User: The surface in question is mostly helical: greasy methionine, leucine and alanine side chains lie beside a cluster of acidic ones. It belongs to the chemotaxis protein CheX from Planctomycetota, and the binder covering it is a nanobody. Numbering runs sequentially along each chain.

Target sequence: MPPLDVTTVNPFVESLSTVFTTMLSLKPTRLRARAACATDRRALTSLIGISGRFSGVVALRFPPETAKNLAERLLSTEVPDDSEEIADAIAELANMVAGAAKAKFNSDPPLALGLPTVVDGAGYRMHMTQQTHWLEVPYESEAGSFSLELAFGVNEEQP
Starting nanobody: EVQLVESGGGLVQAGGSLRLSCAASGSTSDIGFRRWYRQAPGKQRELVASITSSGRPFYVDSVKGRFTISRDNAENTLYLQMNSLKPEDTAVYYCWDLVLGPPLSYYWGQGTQVTVSS

How does the starting design hold on?

Expert: All of this is modelled: structures are computed, and each outcome is a predicted change in binding, not a measurement. In CDR1, the binder's F33 packs on target M23, L74, E92 and M96, while R35 hydrogen-bonds to the backbone of target L74. In CDR2, R56 forms a salt bridge with target D88, and F58 packs on L75, E85 and D88. CDR3 supplies W96, L98, L100, P102, L104 and Y106, which run along the helices from T18 to A103.

User: The first candidate is F58Y + P102A, one substitution in CDR2 and one in CDR3. What happens?

Expert: It is predicted to be damaging, so the start remains the running best. Y58 still packs on target L75 and E85 but loses D88. A102 keeps A103 and adds K104, and R56 gains a salt bridge with E84. The extra hydroxyl of tyrosine may suit this spot less well than plain phenylalanine, though the pair doesn't isolate it.

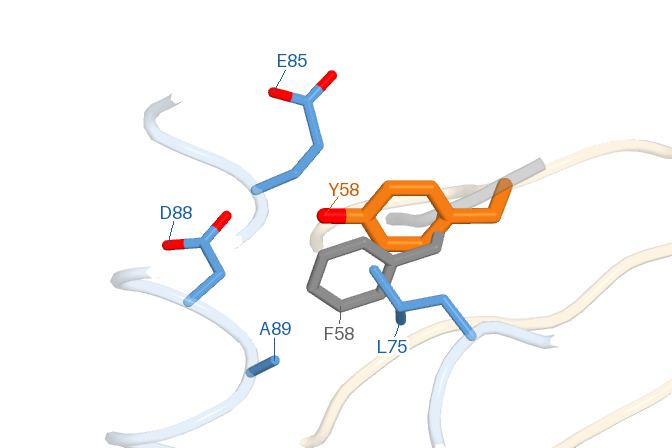
F58Y, with the old side chain in gray, the new one in orange and target residues L75, E85 and D88 in blue. Each close-up shows one of several predicted models, with close polar atoms joined by dashes; the discussion ignores those that don't recur across predictions.

User: Now G32A + F58Y. G32 is in CDR1 and has no steady contact with the target. Does the pair help?

Expert: No, this one is predicted to be severely damaging and is dropped. A32 makes no steady contact either. Y58 keeps target L75 and D88 but loses E85, and the binder's P102 no longer packs on A103. Those lost contacts may contribute, but they look modest for so large a drop.

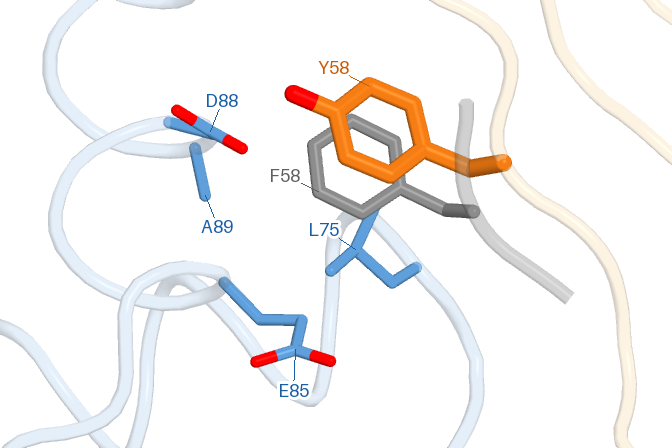
F58Y beside target residues L75, E85 and D88.

User: Next, S54N + P102A. S54 is in CDR2 without a steady contact, and P102 packs on target A103.

Expert: The pair is predicted to be advantageous, and both substitutions are carried forward. N54 comes just within reach of target L115 and P116. A102 packs on A103 and also on K104, so the small side chain gives up nothing here. Which substitution matters more can't be told.

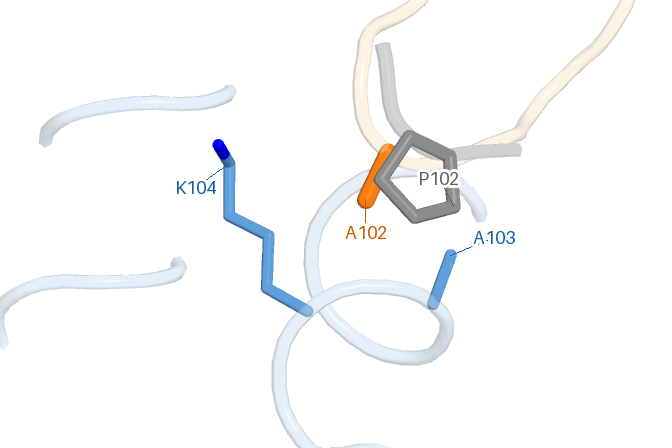
P102A beside target residues A103 and K104.

User: On that running best, consider F33V + L100F. F33 packs on target M23, L74, E92 and M96, and L100 on M96 and G99.

Expert: Severely damaging, by prediction; the running best stands. Neither new side chain can be placed reliably, so there are no new contacts to compare. One likely factor is that valine offers much less greasy surface than phenylalanine, but L100F may share the blame.

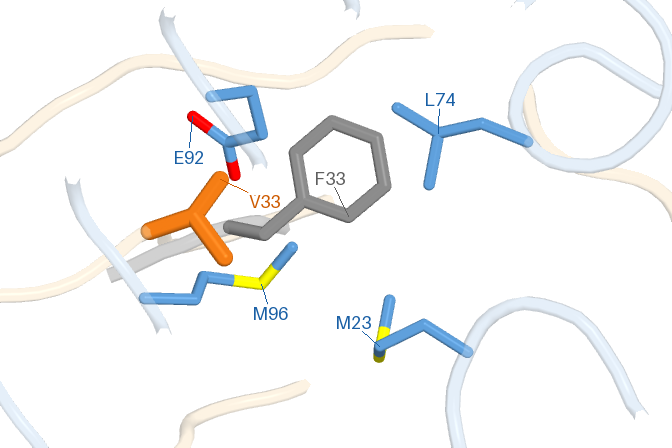
F33V with target residues M23, L74, E92 and M96.

User: What about N54T + G101L? N54 lies near target L115 and P116, and G101, in CDR3, makes slight contact with A100 and A103.

Expert: This candidate is also predicted to be severely damaging, and it isn't kept. T54 stays near L115 but loses P116, while L101 stays near A103 but loses A100. Such small changes don't explain the size of the fall.

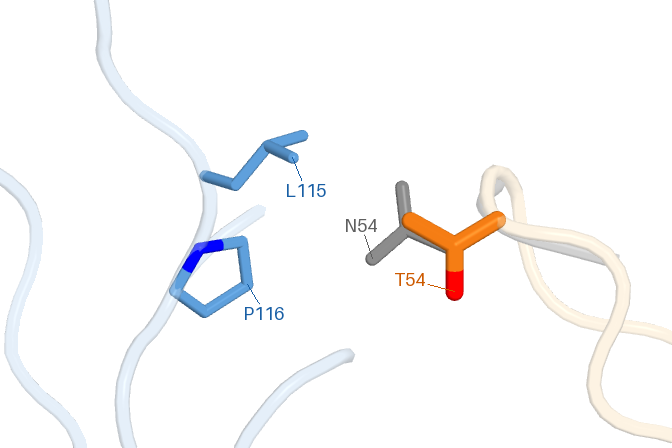
N54T with target residues L115 and P116.

User: The next candidate stays within CDR3: L98G + G101P. L98 packs on target M23 and M96.

Expert: The prediction is severe damage, and the running best is unchanged. The model gives no dependable position for either residue. Glycine has no side chain to offer the two methionines, and proline stiffens the loop; either could matter, and the contacts can't separate them.

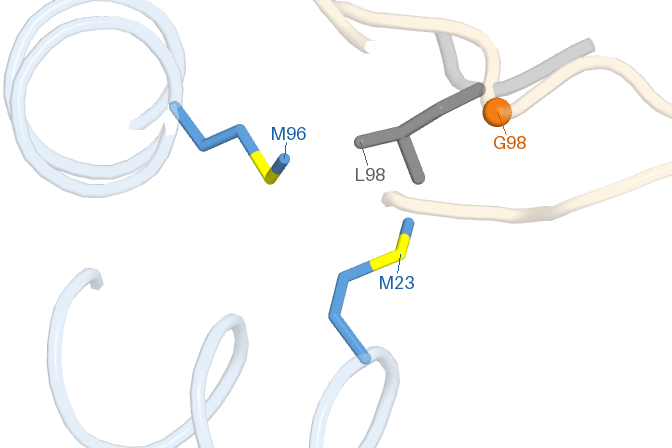
L98G with target residues M23 and M96.

User: F33I + R56E returns to F33 and reverses a charge in CDR2. In the running best, R56 forms salt bridges with target E84 and D88.

Expert: Again the candidate is predicted to be severely damaging, and it is set aside. Neither I33 nor E56 settles into a trustworthy position. The charge offers a plausible reason: a glutamate facing target E84 and D88 should repel them where arginine attracts. F33I could add to the harm.

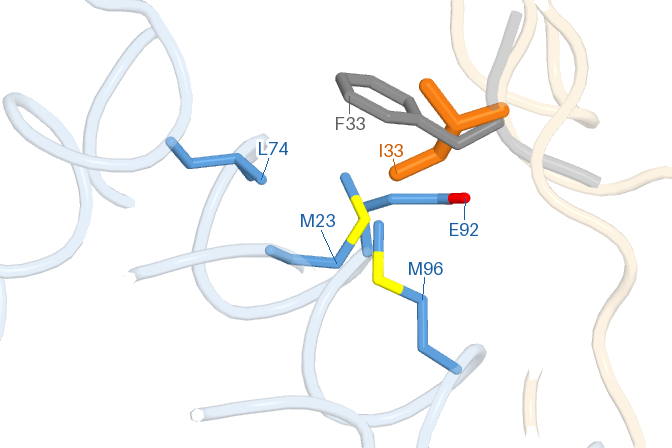
F33I, laid onto the earlier design's pose, with target residues M23, L74, E92 and M96.

User: And G101K + L104F? L104 is the CDR3 leucine that packs on target T18, V19 and T22.

Expert: Predicted to be severely damaging, so neither substitution is kept. F104 actually holds all three of L104's contacts and adds A100. K101 stays near A103 but loses A100, and the binder's A102 no longer packs on K104. Bringing a positive charge close to target K104 may be unfavorable.

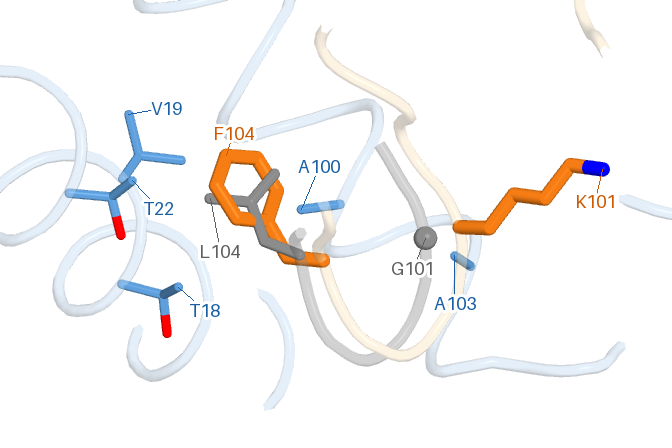
L104F and G101K with target residues T18, V19, T22, A100 and A103.

User: Try N54D + F58W, both in CDR2. F58 still packs on target L75, E85 and D88.

Expert: This pair is predicted to be severely damaging, and the running best holds. Neither residue is placed with any certainty. An aspartate would add negative charge near an already acidic part of the target, which may count against it, but the bulkier tryptophan is an equally open suspect.

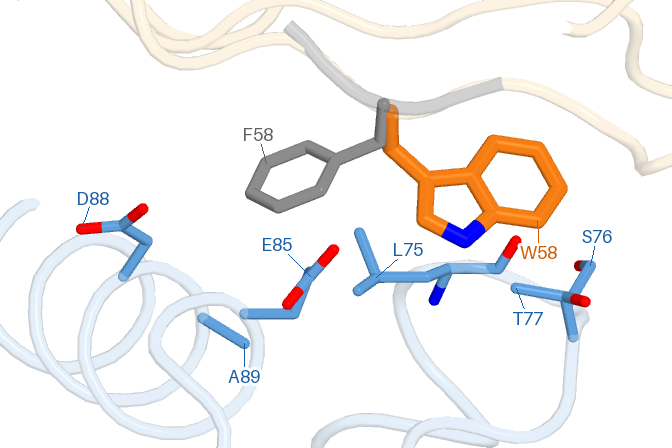
F58W, laid onto the earlier design's pose, with target residues L75, E85 and D88.

User: R35K + G101P keeps the positive charge at R35, whose side chain hydrogen-bonds to the backbone of target L74. Is that enough?

Expert: Not in this combination, which is predicted to be severely damaging and goes no further. The position of K35 is unreliable, so the hydrogen bond to L74 can't be counted on, and P101 is equally uncertain. Lysine has fewer hydrogen-bonding groups than arginine, a possible reason, but G101P clouds the comparison.

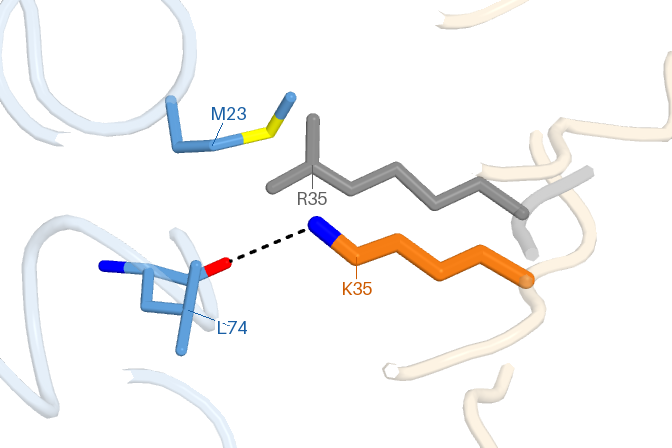
R35K with target residues M23 and L74.

User: A milder-looking pair is L100I + G101T. L100 packs on target M96 and G99.

Expert: It is predicted to be damaging, though less so than the pairs just before it, and the running best stays. I100 keeps M96 and G99 and adds A100, while T101 stays lightly in touch with A100 and A103. On contacts alone this should be no worse, so the result is unexplained.

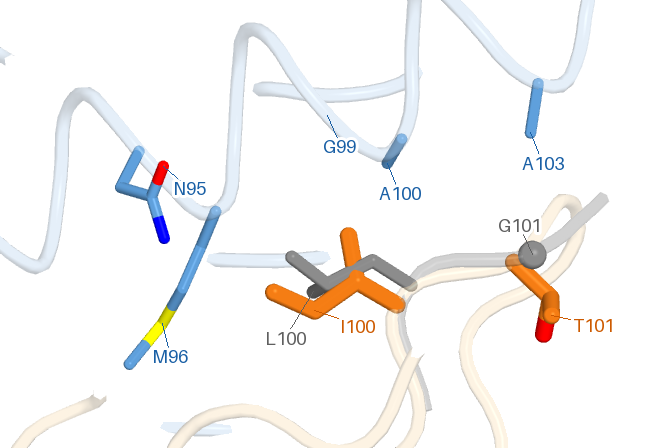
L100I and G101T with target residues M96, G99, A100 and A103.

User: Then two tyrosines, S53Y + L98Y. S53, in CDR2, hydrogen-bonds to target E92 and N95, and L98 packs on M23 and M96.

Expert: That candidate is predicted to be severely damaging and is rejected. Y98 keeps both methionines and gains a hydrogen bond to the backbone of M96. Y53, however, loses the hydrogen bonds and only grazes E92. Elsewhere, F33 loses M23, L100 loses M96 and L104 loses T22. The added bulk may disturb neighboring contacts.

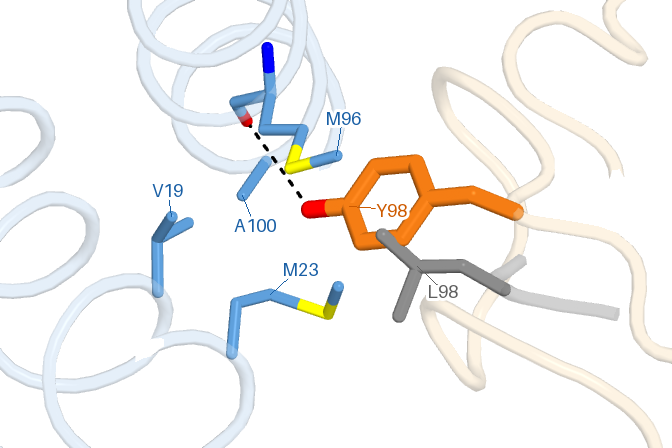
L98Y with target residues V19, M23, M96 and A100.

User: F33V comes back with a different partner: F33V + G101Y.

Expert: The outcome is once more predicted to be severely damaging, and nothing is carried forward. Neither V33 nor Y101 has a reliable position. The loss of greasy, aromatic surface against target M23, L74 and M96 remains a reasonable explanation, but a large side chain at G101 is a second change.

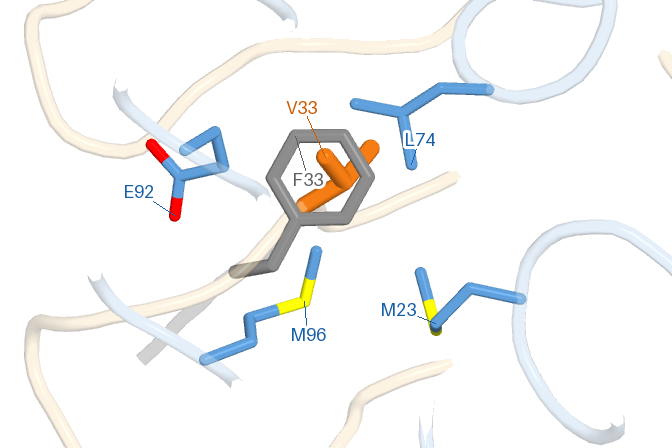
F33V with target residues M23, L74, E92 and M96.

User: G32A and G101T have each appeared before with other partners. How do they fare together, as G32A + G101T?

Expert: Together they are predicted to be advantageous, and both join the running best. A32 lies close to target E92 and N95, where G32 reached only E92. T101 keeps the light contact with A100 and A103. Both side chains are small, which may be why they fit, but the contacts hardly account for the gain.

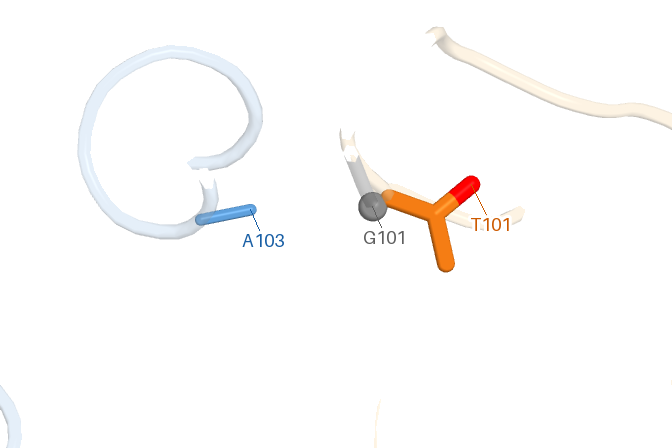
G101T beside target residue A103.

User: From this new running best, what does F58N + L98W do?

Expert: It is predicted to be severely damaging and is not kept. W98 holds M23 and M96 and adds V19, but N58 keeps only L75. N54 gains a hydrogen bond to D88, and R56 packs on E84 and E85. Against that, T52 loses E92, L100 loses M96 and A102 loses A103. Small, polar asparagine may be a poor substitute for phenylalanine's broad surface.

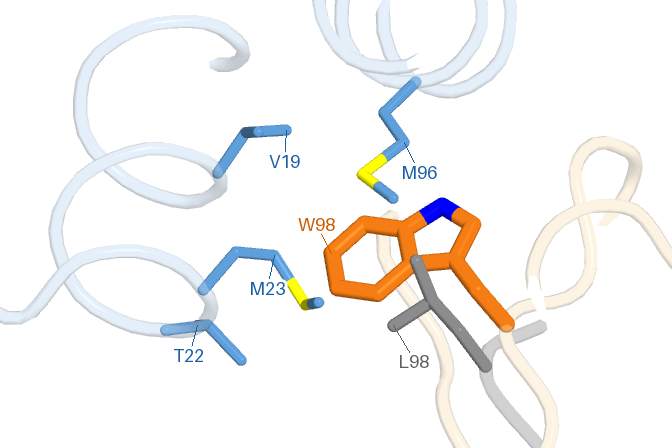
L98W with target residues V19, T22, M23 and M96.

User: And L98S + L104F, again in CDR3?

Expert: This is predicted to be advantageous, and both substitutions are adopted. S98 gives up the packing on M23 and merely brushes M96. F104 keeps T18, V19 and T22 and adds M23, M96 and A100. The larger aromatic side chain may make up for what S98 releases, though the two were not separated.

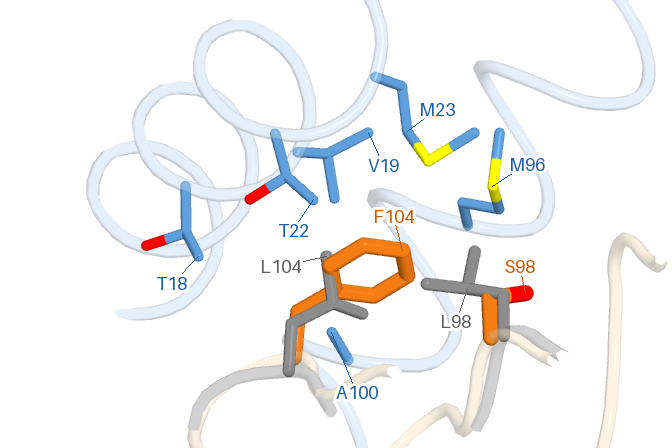
L104F and L98S with target residues T18, V19, T22, M23, M96 and A100.

User: Which design is best overall?

Expert: The one just reached, carrying G32A, S54N, L98S, G101T, P102A and L104F. Its binding is predicted to be far better than the start's.

Final design: EVQLVESGGGLVQAGGSLRLSCAASGSTSDIAFRRWYRQAPGKQRELVASITSNGRPFYVDSVKGRFTISRDNAENTLYLQMNSLKPEDTAVYYCWDSVLTAPFSYYWGQGTQVTVSS

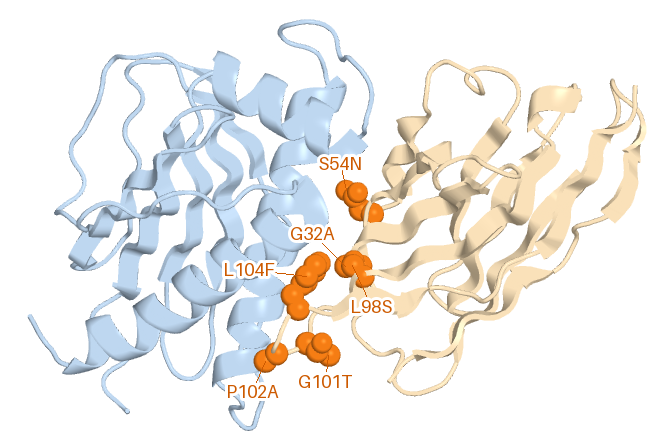
The whole final complex, with the target in pale blue, the binder in pale orange and the side chains that differ from the start as orange spheres.

User: So what does this target want from a binder?

Expert: The predictions favor a greasy, partly aromatic core with polar anchors beside it. Keep phenylalanine at F33, against target M23 and L74: candidates with valine or isoleucine there all fare badly. F58 also looks best left alone, since tyrosine, tryptophan and asparagine appear only in losing pairs. F104 suits the T18 to M23 stretch and A100, although it failed alongside G101K. L100 is better kept, with isoleucine and phenylalanine both in losing candidates.

For the anchors, keep R56 facing the acidic E84 and D88, R35 on the backbone of L74, and small S53 by E92 and N95. Near A100, A103 and K104, small side chains are favored: T101 and A102 are accepted, while leucine, lysine, proline and tyrosine at 101 occur only in losing pairs. Position 98 needs no large greasy group once F104 is present. Avoid negative charge facing the acidic cluster. Because substitutions came in pairs, these are leanings rather than isolated effects; W96 and Y106 also pack on the target but were never varied.